# Mutating a nanobody against a Flavobacterium sorting domain

The target is the secretion system C-terminal sorting domain-containing protein of Flavobacterium psychrotolerans.

Target sequence, possibly a single domain: MGSACKAHTEDLSNNTFIQGHVNFYPNPTFSKINIDLGNQSNFIGSKIKVTNILGQEIYNSMISQQIIEIPLSSIATRGLYFISLINGENKVITTKKIFLN

Starting nanobody, numbered sequentially along the chain: QVQLVESGGGVVQPGRSLRLSCAASGSTSSIDAMGWYRQAPGKQRELVASIDTDDDRTNYADSVKGRFTISRDNSKNTMYLQMNSLKPEDTAVYYCYAVSLYDDGYDYDGYEVYWGQGTQVTVSS

Predicted structure:
């Protein structure tokens, strides 16, 4: 693990401490979305889930690297989607709305 | 804890216009997106239009682009869908929706989707 994500004096509320450092781009997108987890190595055992507005899961992948690329246009149609980052304890760390054009 | 009430549906002739309204109440400051889906008999619910409440970005289905316009009145917590040049293919139940995102690590999904009850739009001669 090494040092904490922020300052050593910062309170690390482990279930949600990284949500402000995850970047999703481009949004909206015509094809792919990139998820940049920042310089955080504690995502081992975590996964990405993509869900449509009707609640159907359309994509699931284990996290193995800092930047994940999801080919949304290959697996989904135009619309609103939710991408959730889920840690190794099956808790949702963050969810973002993404528009596929 | 968001309640959505649609209004403005009805029966119209092809080429005419309708304006749908969706009034939101409850925890409306938590809404991160709103929009409209529609469902014709025997078909899946499909996107019509959406609006992001953070930056007012809009998205439209190809079938309605240029004919339909989504908008919001911030002071009334009300979203509108102006539907011009209506076609028989636009006949459907129109549902407004609202989305709230949660980002504090609960054991359930990180979002909530609220749906209205739907309003019927019928385009026929």
């Amino acid at each position: 693990m090494g040092s904490a994500c922020k300052a050593h004096t910062e309170d690390l509320s482990n279930n949600t401490f990284i949500q402000g450092h995850v970047n999703f781009y481009p949004n909206p997108t015509f094809s792919k979305i990139n998820i940049d987890l920042g310089n955080q190595s504690n995502f081992i055992g975590s996964k990405i889930k993509v869900t449509n507005i009707l609640g159907q899961e359309i994509y699931n992948s284990m996290i193995s690297q800092q930047i994940i690329e999801i080919p949304l246009s290959s697996i989904a149609t135009r619309g609103l989607y939710f991408i959730s980052l889920i840690n190794g304890e099956n808790k949702v760390i963050t969810t973002k709305k993404i528009f596929l054009n | 804890q968001v309640q959505l009430v649609e209004s403005g549906g009805g029966v119209v002739q092809p080429g005419r216009s309708l304006r749908l309204s969706c009034a939101a109440s409850g925890s409306t400051s938590s809404i991160d997106a709103m929009g409209w889906y529609r469902q014709a008999p025997g078909k899946q619910r499909e996107l019509v239009a959406s609006i992001d409440t953070d930056d007012d970005r809009t998205n439209y289905a190809d079938s309605v682009k240029g004919r339909f316009t989504i908008s919001r009145d911030n002071s009334k917590n009300t979203m509108y869908l102006q539907m011009n040049s209506l076609k028989p293919e636009d006949t459907a139940v129109y549902y407004c929706y609202a989305v709230s995102l949660y980002d504090d690590g609960y054991d359930y999904d990180g979002y909530e989707v609220y749906w209205g009850q739907g309003t019927q739009v019928t385009v026929s001669s």

All structures and outcomes here come from computation rather than measurement.

## Step 1

With Ser50 to Arg in CDR2 and Asp104 to Gly in CDR3, the binder's predicted affinity falls. Ser50 only grazes target Phe99, as Asp104 does target Gln19, and the mutant cannot be placed reliably. Arginine may crowd the interface, or glycine may loosen the loop. The starting design remains the running best.

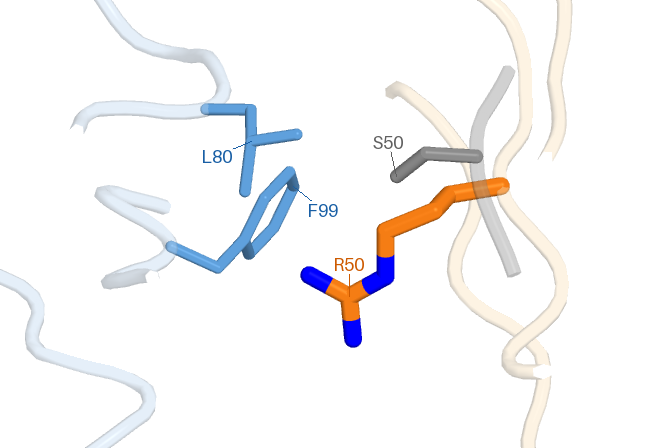
Ser50 to Arg near target Leu80 and Phe99, with the old side chain gray, the new one orange and target residues blue. Each close-up shows one of several predicted models, with close polar atoms joined by dashes; the text goes by what most predictions agree on, which may be fewer bonds.

## Step 2

The Val99 to Trp mutant, in CDR3, honestly looks like a setback in the prediction. Valine rests against target Phe82, and with tryptophan no convincing complex emerges. An indole is probably too large for this spot, so valine stays.

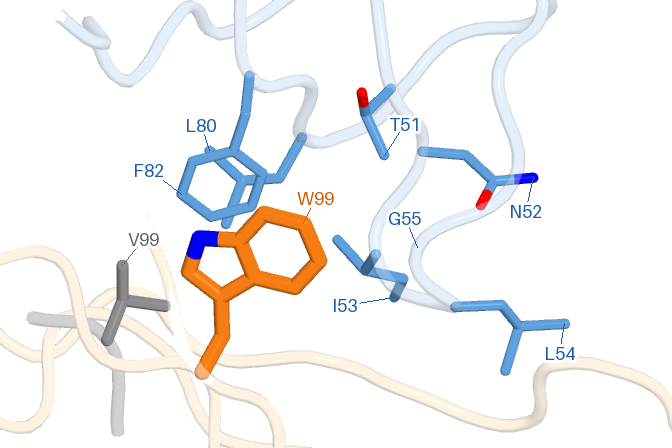
Val99 to Trp among target residues including Ile53, Leu80 and Phe82.

## Step 3

With Gly105 to Pro, Asp109 to Ser and Tyr111 to Asn, all in CDR3, the binder is predicted to hold the target less firmly. In the running best, Gly105 hydrogen-bonds backbone to backbone with target Val92, Asp109 forms a salt bridge with target Lys49, and Tyr111 covers target Thr51, Phe82 and Thr95. The mutant's placement is uncertain. Losing the ring is a plausible cause, though any of the three could contribute, and none is kept.

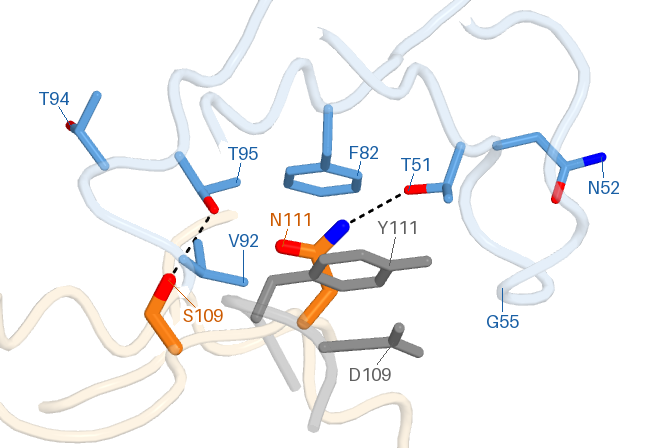
Tyr111 to Asn and Asp109 to Ser, near target Thr51, Phe82, Val92 and Thr95.

## Step 4

Given Arg57 to Ala in CDR2 and Tyr97 to Phe in CDR3, the model expects improved binding, and this becomes the running best. Ala57 gives up arginine's contact with target Pro28, while Phe97 keeps the packing against target Ile53 and Leu80. The binder shifts, losing the Asp32 backbone hydrogen bond to target Lys97 and the Asp107 salt bridge to target Lys91. A ring without a hydroxyl may suit its aliphatic neighbors, but the contacts do not explain the gain.

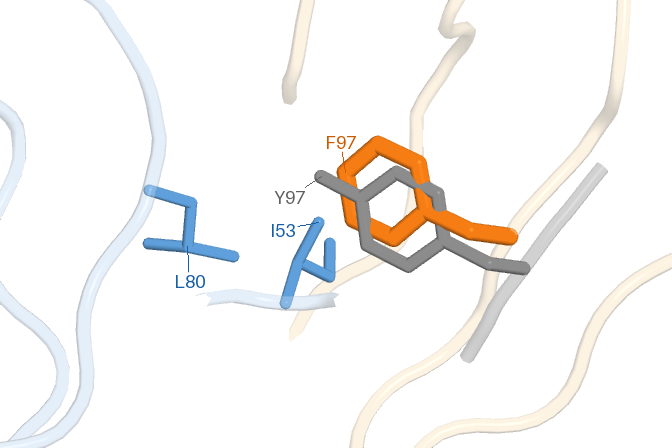
Tyr97 to Phe beside target Ile53 and Leu80.

## Step 5

On mutating Asp52 to Thr in CDR2, affinity is expected to drop sharply. Asp52 lies against target Lys97 and Phe99, and the mutant finds no dependable position. Removing a negative charge beside a lysine is the likely cost, although threonine's branching may also fit poorly. Aspartate stays.

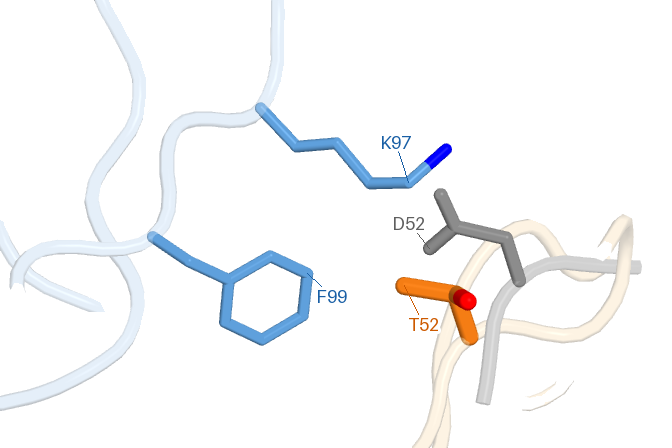
Asp52 to Thr beside target Lys97 and Phe99.

## Step 6

With Gly105 to Pro, Asp109 to Asn and Tyr111 to Trp in CDR3, predicted affinity rises, and all three carry forward. Gly105 by now has no stable partner, whereas proline meets target Gln19. Position 109 trades its salt bridge to target Lys49 and backbone bond to Thr95 for hydrogen bonds to target Gln19 and the Val92 and Ile93 backbone, packing along Val92 to Thr94. Trp111 still covers target Thr51, Phe82 and Thr95.

As the binder resettles, Leu101 reaches target Thr95, and Asp103 bonds to target Gln19 and Lys96. Step 3 also had Pro105, so the difference presumably lies in the amide at 109, the ring at 111 or the mutations adopted in between.

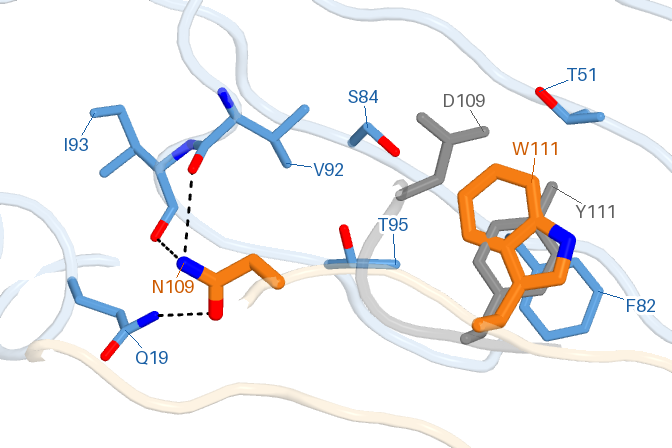
Asp109 to Asn and Tyr111 to Trp, with the old binder laid onto the new pose, near target Gln19, Phe82, Val92 and Ile93.

## Step 7

The mutant with Ser50 to Asn in CDR2 and Phe97 to Trp in CDR3 looks like an improvement in the model, and becomes the running best. Asn50 sits against target Phe99, which serine only brushed. Trp97 spans target Ile53 and Leu80, where Phe97 had come to touch only Ile53. Either larger side chain may fill spare room.

Elsewhere, Asp54 and the Asp32 backbone engage target Lys97, and Ala33 moves from that lysine to target Phe99. Asn59 loses target Phe99, and Asn109 its bond to target Gln19.

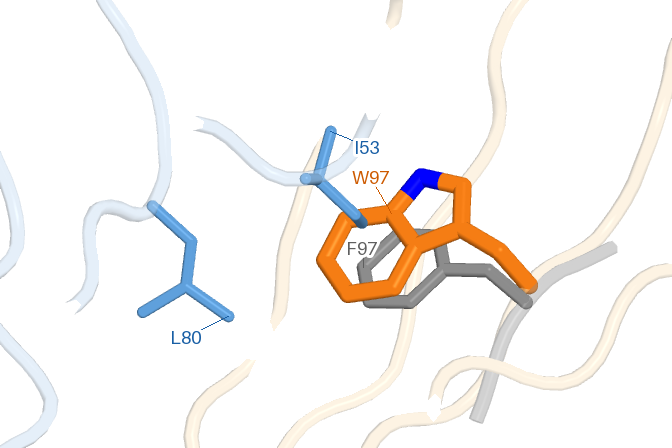
Phe97 to Trp beside target Ile53 and Leu80.

## Step 8

With Leu101 to Phe and Tyr106 to Leu in CDR3, the modelled binder holds the target far less firmly. Leu101 nestles among target Phe82, Thr95, Lys96 and Lys97, while Tyr106 has no consistent partner here. The mutant yields no trustworthy complex. A rigid ring may overfill the leucine's site, but the mutations are not separated, and both are dropped.

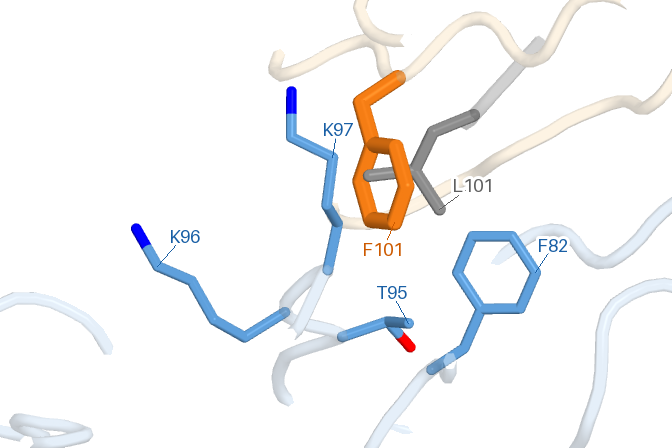
Leu101 to Phe among target Phe82, Thr95, Lys96 and Lys97.

## Step 9

Given Gly110 to Tyr in CDR3, the model expects greatly diminished binding. Glycine only skims target Thr95, yet the mutant cannot be positioned with confidence. The loop may need glycine's unusual backbone angles, or may have no room for a ring. Glycine stays.

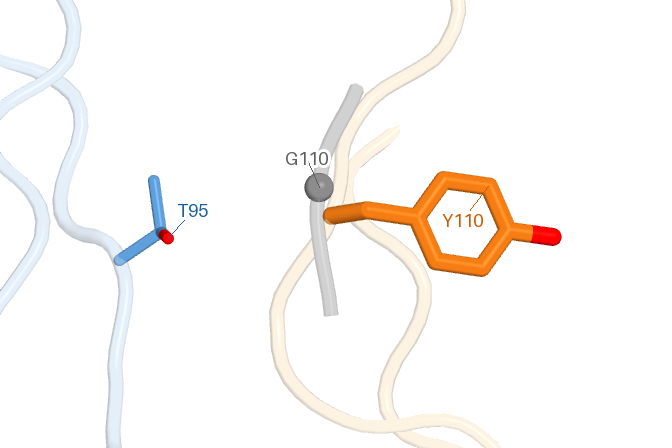
Gly110 to Tyr beside target Thr95.

## Step 10

After Trp111 to Pro and Val113 to Asn in CDR3, affinity is predicted to decrease steeply, so neither is kept. Trp111 covers target Thr51, Phe82 and Thr95, and Val113 touches target Ile53. The mutant has no clear binding mode. Both mutations probably sacrifice nonpolar packing, and proline may also distort the backbone.

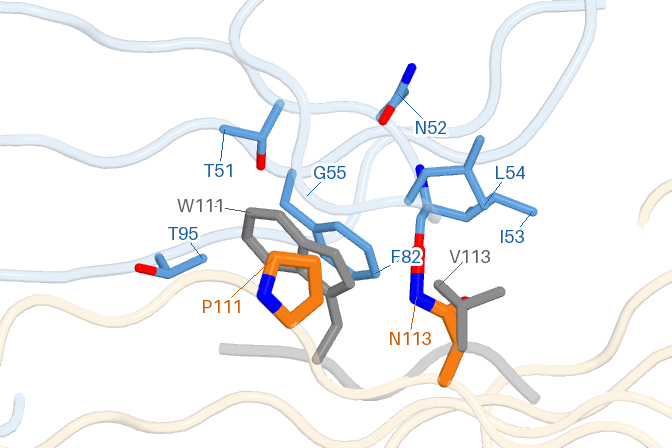
Trp111 to Pro and Val113 to Asn near target Thr51, Ile53, Phe82 and Thr95.

## Step 11

With Pro105 to Asn and Gly110 to Tyr in CDR3, computed affinity falls a long way, and the running best stands. Pro105 leans on target Gln19 and Gly110 just reaches target Thr95, while the mutant's contacts are unresolved. Tyr110 alone causes a large loss in step 9, so this says little about Asn105.

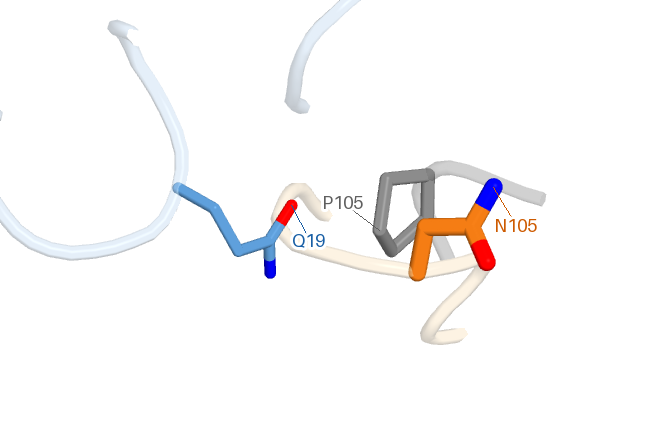
Pro105 to Asn near target Gln19, with the variant laid onto the earlier design's pose.

## Step 12

The CDR3 mutant with Asp103 to Leu and Asn109 to Trp frankly looks much weaker in the prediction, and is set aside. Asp103 hydrogen-bonds to target Thr94 and the Thr95 backbone and forms a salt bridge with target Lys96. Leucine can do none of this and merely brushes target Gln19.

Trp109, like asparagine, bonds to the target's Val92 backbone, and it also engages target Gln19 and Thr94. But the binder shifts, shedding contacts with target Arg78, Phe99 and Asn101. The lost aspartate network plausibly outweighs anything tryptophan adds.

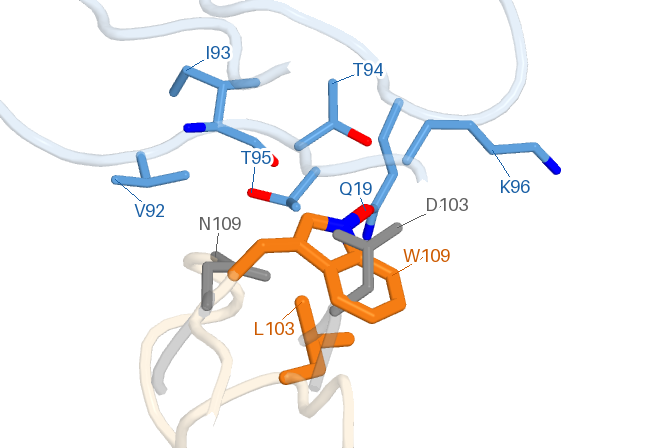
Asn109 to Trp and Asp103 to Leu near target Gln19 and Val92 through Lys96.

## Step 13

With Gly110 to Arg in CDR3, the binder's predicted grip is far weaker. Glycine's slight contact with target Thr95 gives way to a complex too uncertain to read. Since both an aromatic and a charged residue do badly, size or backbone geometry seems the likely constraint. Glycine again stays.

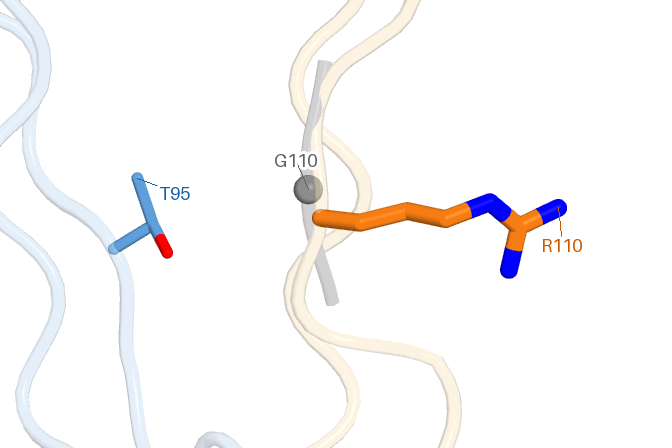
Gly110 to Arg beside target Thr95.

## Step 14

Given Asp55 to Asn in CDR2, the model expects better binding, and the mutation joins the running best. Neither residue makes a lasting contact with the target, and the only addition is Asn109 packing against target Thr94. Removing a charge from an acidic loop might help indirectly, but the contacts offer no clear explanation.

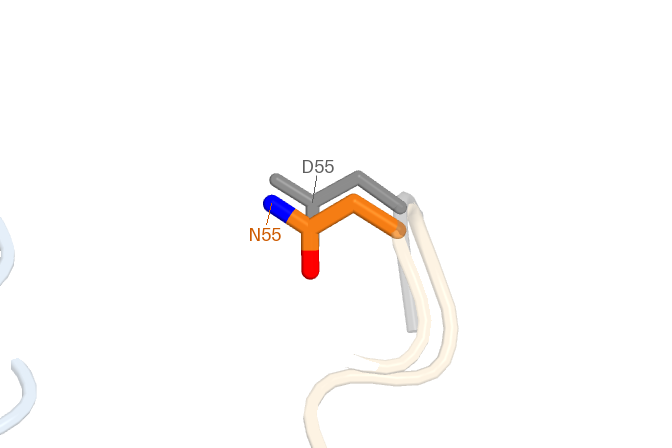
Asp55 to Asn, with no target residue close enough to draw.

## Step 15

Following Tyr102 to Gln, Asp103 to Glu and Tyr106 to Asp in CDR3, affinity is expected to decrease greatly, and none is retained. Beforehand, Tyr102 grazes target Thr95, Asp103 bonds to target Gln19, Thr94, Thr95 and Lys96, and Tyr106 rests on target Leu12. None of the replacements holds a contact.

Leu101 also loses target Thr95 and Lys96, and Pro105 loses target Gln19, although Asn59 picks up target Arg78 and Leu100. Glutamate keeps the charge, so length may matter at 103, but losing either tyrosine could also unsettle the loop.

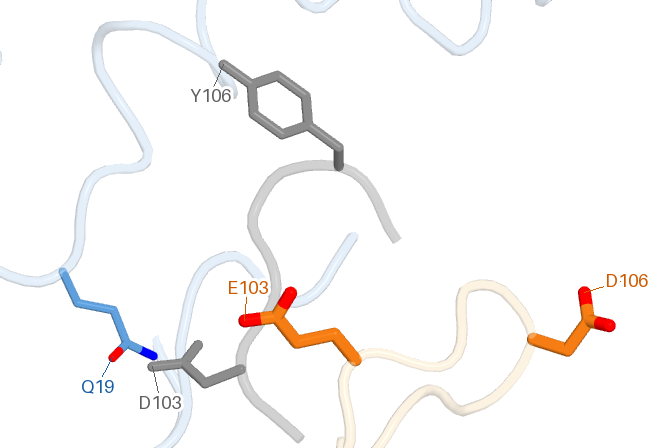
Asp103 to Glu and Tyr106 to Asp near target Gln19, with the old binder laid onto the new pose.

## Step 16

With Pro105 to Leu and Asn109 to Phe in CDR3, predicted affinity falls, leaving the running best unchanged. Leu105 lacks proline's contact with target Gln19. Phe109 lies on target Ile93 and Thr94 but loses asparagine's hydrogen bonds to the Val92 and Ile93 backbone. Asp103 also lets go of target Gln19 and Thr94. Nonpolar bulk seems a poor substitute for this polar network.

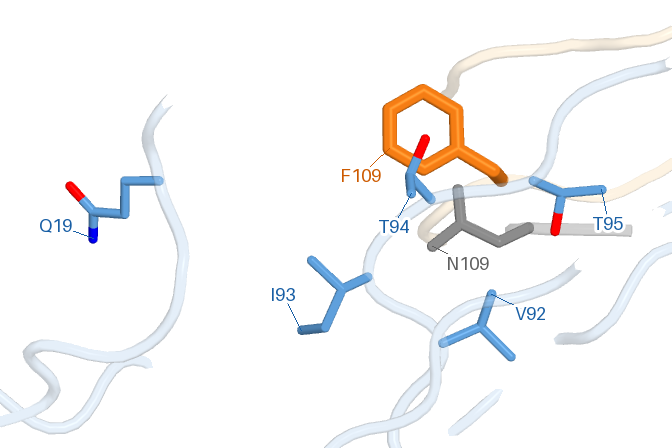
Asn109 to Phe near target Gln19 and Val92 through Thr95.

## Step 17

The Ala33 to Tyr mutant, in CDR1, looks like a large loss in predicted binding. Alanine sits directly against target Phe99, and with tyrosine the model settles on no credible arrangement. There is probably too little space for a ring, so alanine stays.

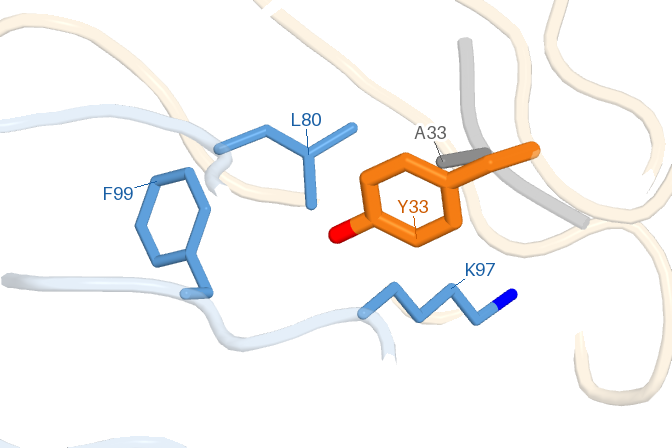
Ala33 to Tyr near target Leu80, Lys97 and Phe99.

## Step 18

With Trp111 to Asn in CDR3, the binder is expected to hold the target much less firmly. The indole spans target Thr51, Phe82 and Thr95, and without it the binder's position is unclear. A small polar amide presumably cannot cover that surface, which also fits step 3. Tryptophan stays.

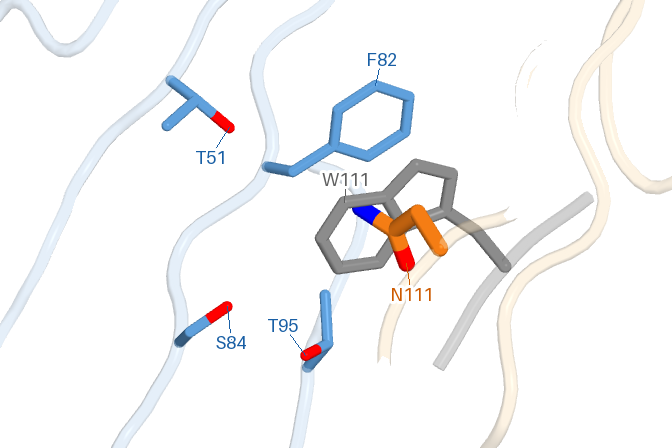
Trp111 to Asn among target Thr51, Phe82, Ser84 and Thr95.

## Step 19

After Asp54 to Ile and Asn59 to Ser in CDR2, predicted affinity decreases sharply, and neither is adopted. Isoleucine hardly reaches target Lys97, where aspartate made a salt bridge. Ser59 keeps the hydrogen bond to target Asn101 but loses the packing. Framework Leu47 and Tyr60 part from target Arg78, and Val99 from target Leu80. The lost charge pair is a likely cause, though it is not tested alone.

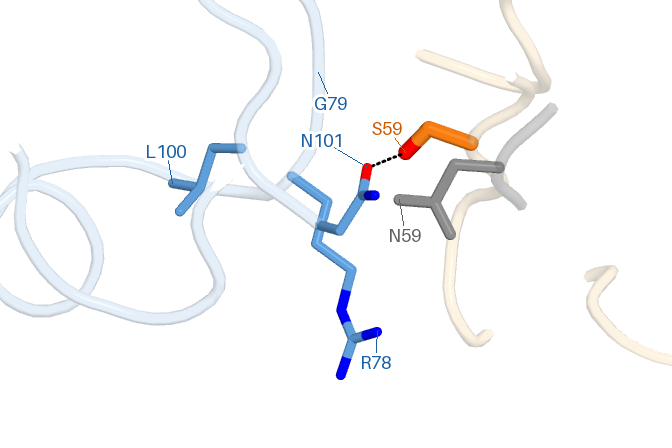
Asn59 to Ser near target Arg78, Gly79, Leu100 and Asn101.

## The overall best and what the target wants

The best design comes from step 14 and carries Ser50 to Asn, Asp55 to Asn, Arg57 to Ala, Tyr97 to Trp, Gly105 to Pro, Asp109 to Asn and Tyr111 to Trp. It is predicted to bind far better than the start, with moderate confidence in the interface.

Final sequence: QVQLVESGGGVVQPGRSLRLSCAASGSTSSIDAMGWYRQAPGKQRELVANIDTDNDATNYADSVKGRFTISRDNSKNTMYLQMNSLKPEDTAVYYCWAVSLYDDPYDYNGWEVYWGQGTQVTVSS

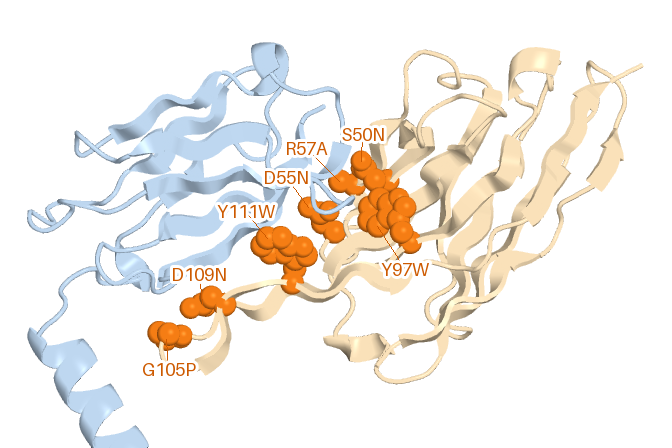
The final complex, with the target pale blue, the binder pale orange and side chains that differ from the start as orange spheres.

The predictions favor nonpolar cover over target Ile53, Leu80 and Phe82, with tryptophans at binder positions 97 and 111 and aliphatic residues at 99, 101 and 113. Against target Phe99, they favor a small Ala33 and a modest Asn50.

Around that core, they favor the binder's Asp52 and Asp54 facing target Lys97, and Asp103 facing target Lys96 and its neighbors. Asn109 suits the target backbone at Val92 and Ile93, and Pro105 sits against target Gln19. Many of these preferences rest on combined mutations, so individual credit is uncertain.

The predictions argue most directly against bulky residues at binder positions 33, 99 and 110, a small polar residue at 111, and threonine in place of Asp52. More tentatively, they disfavor enlarging Leu101, lengthening Asp103, or replacing Asp54, Asp103 or Asn109 with hydrophobic side chains.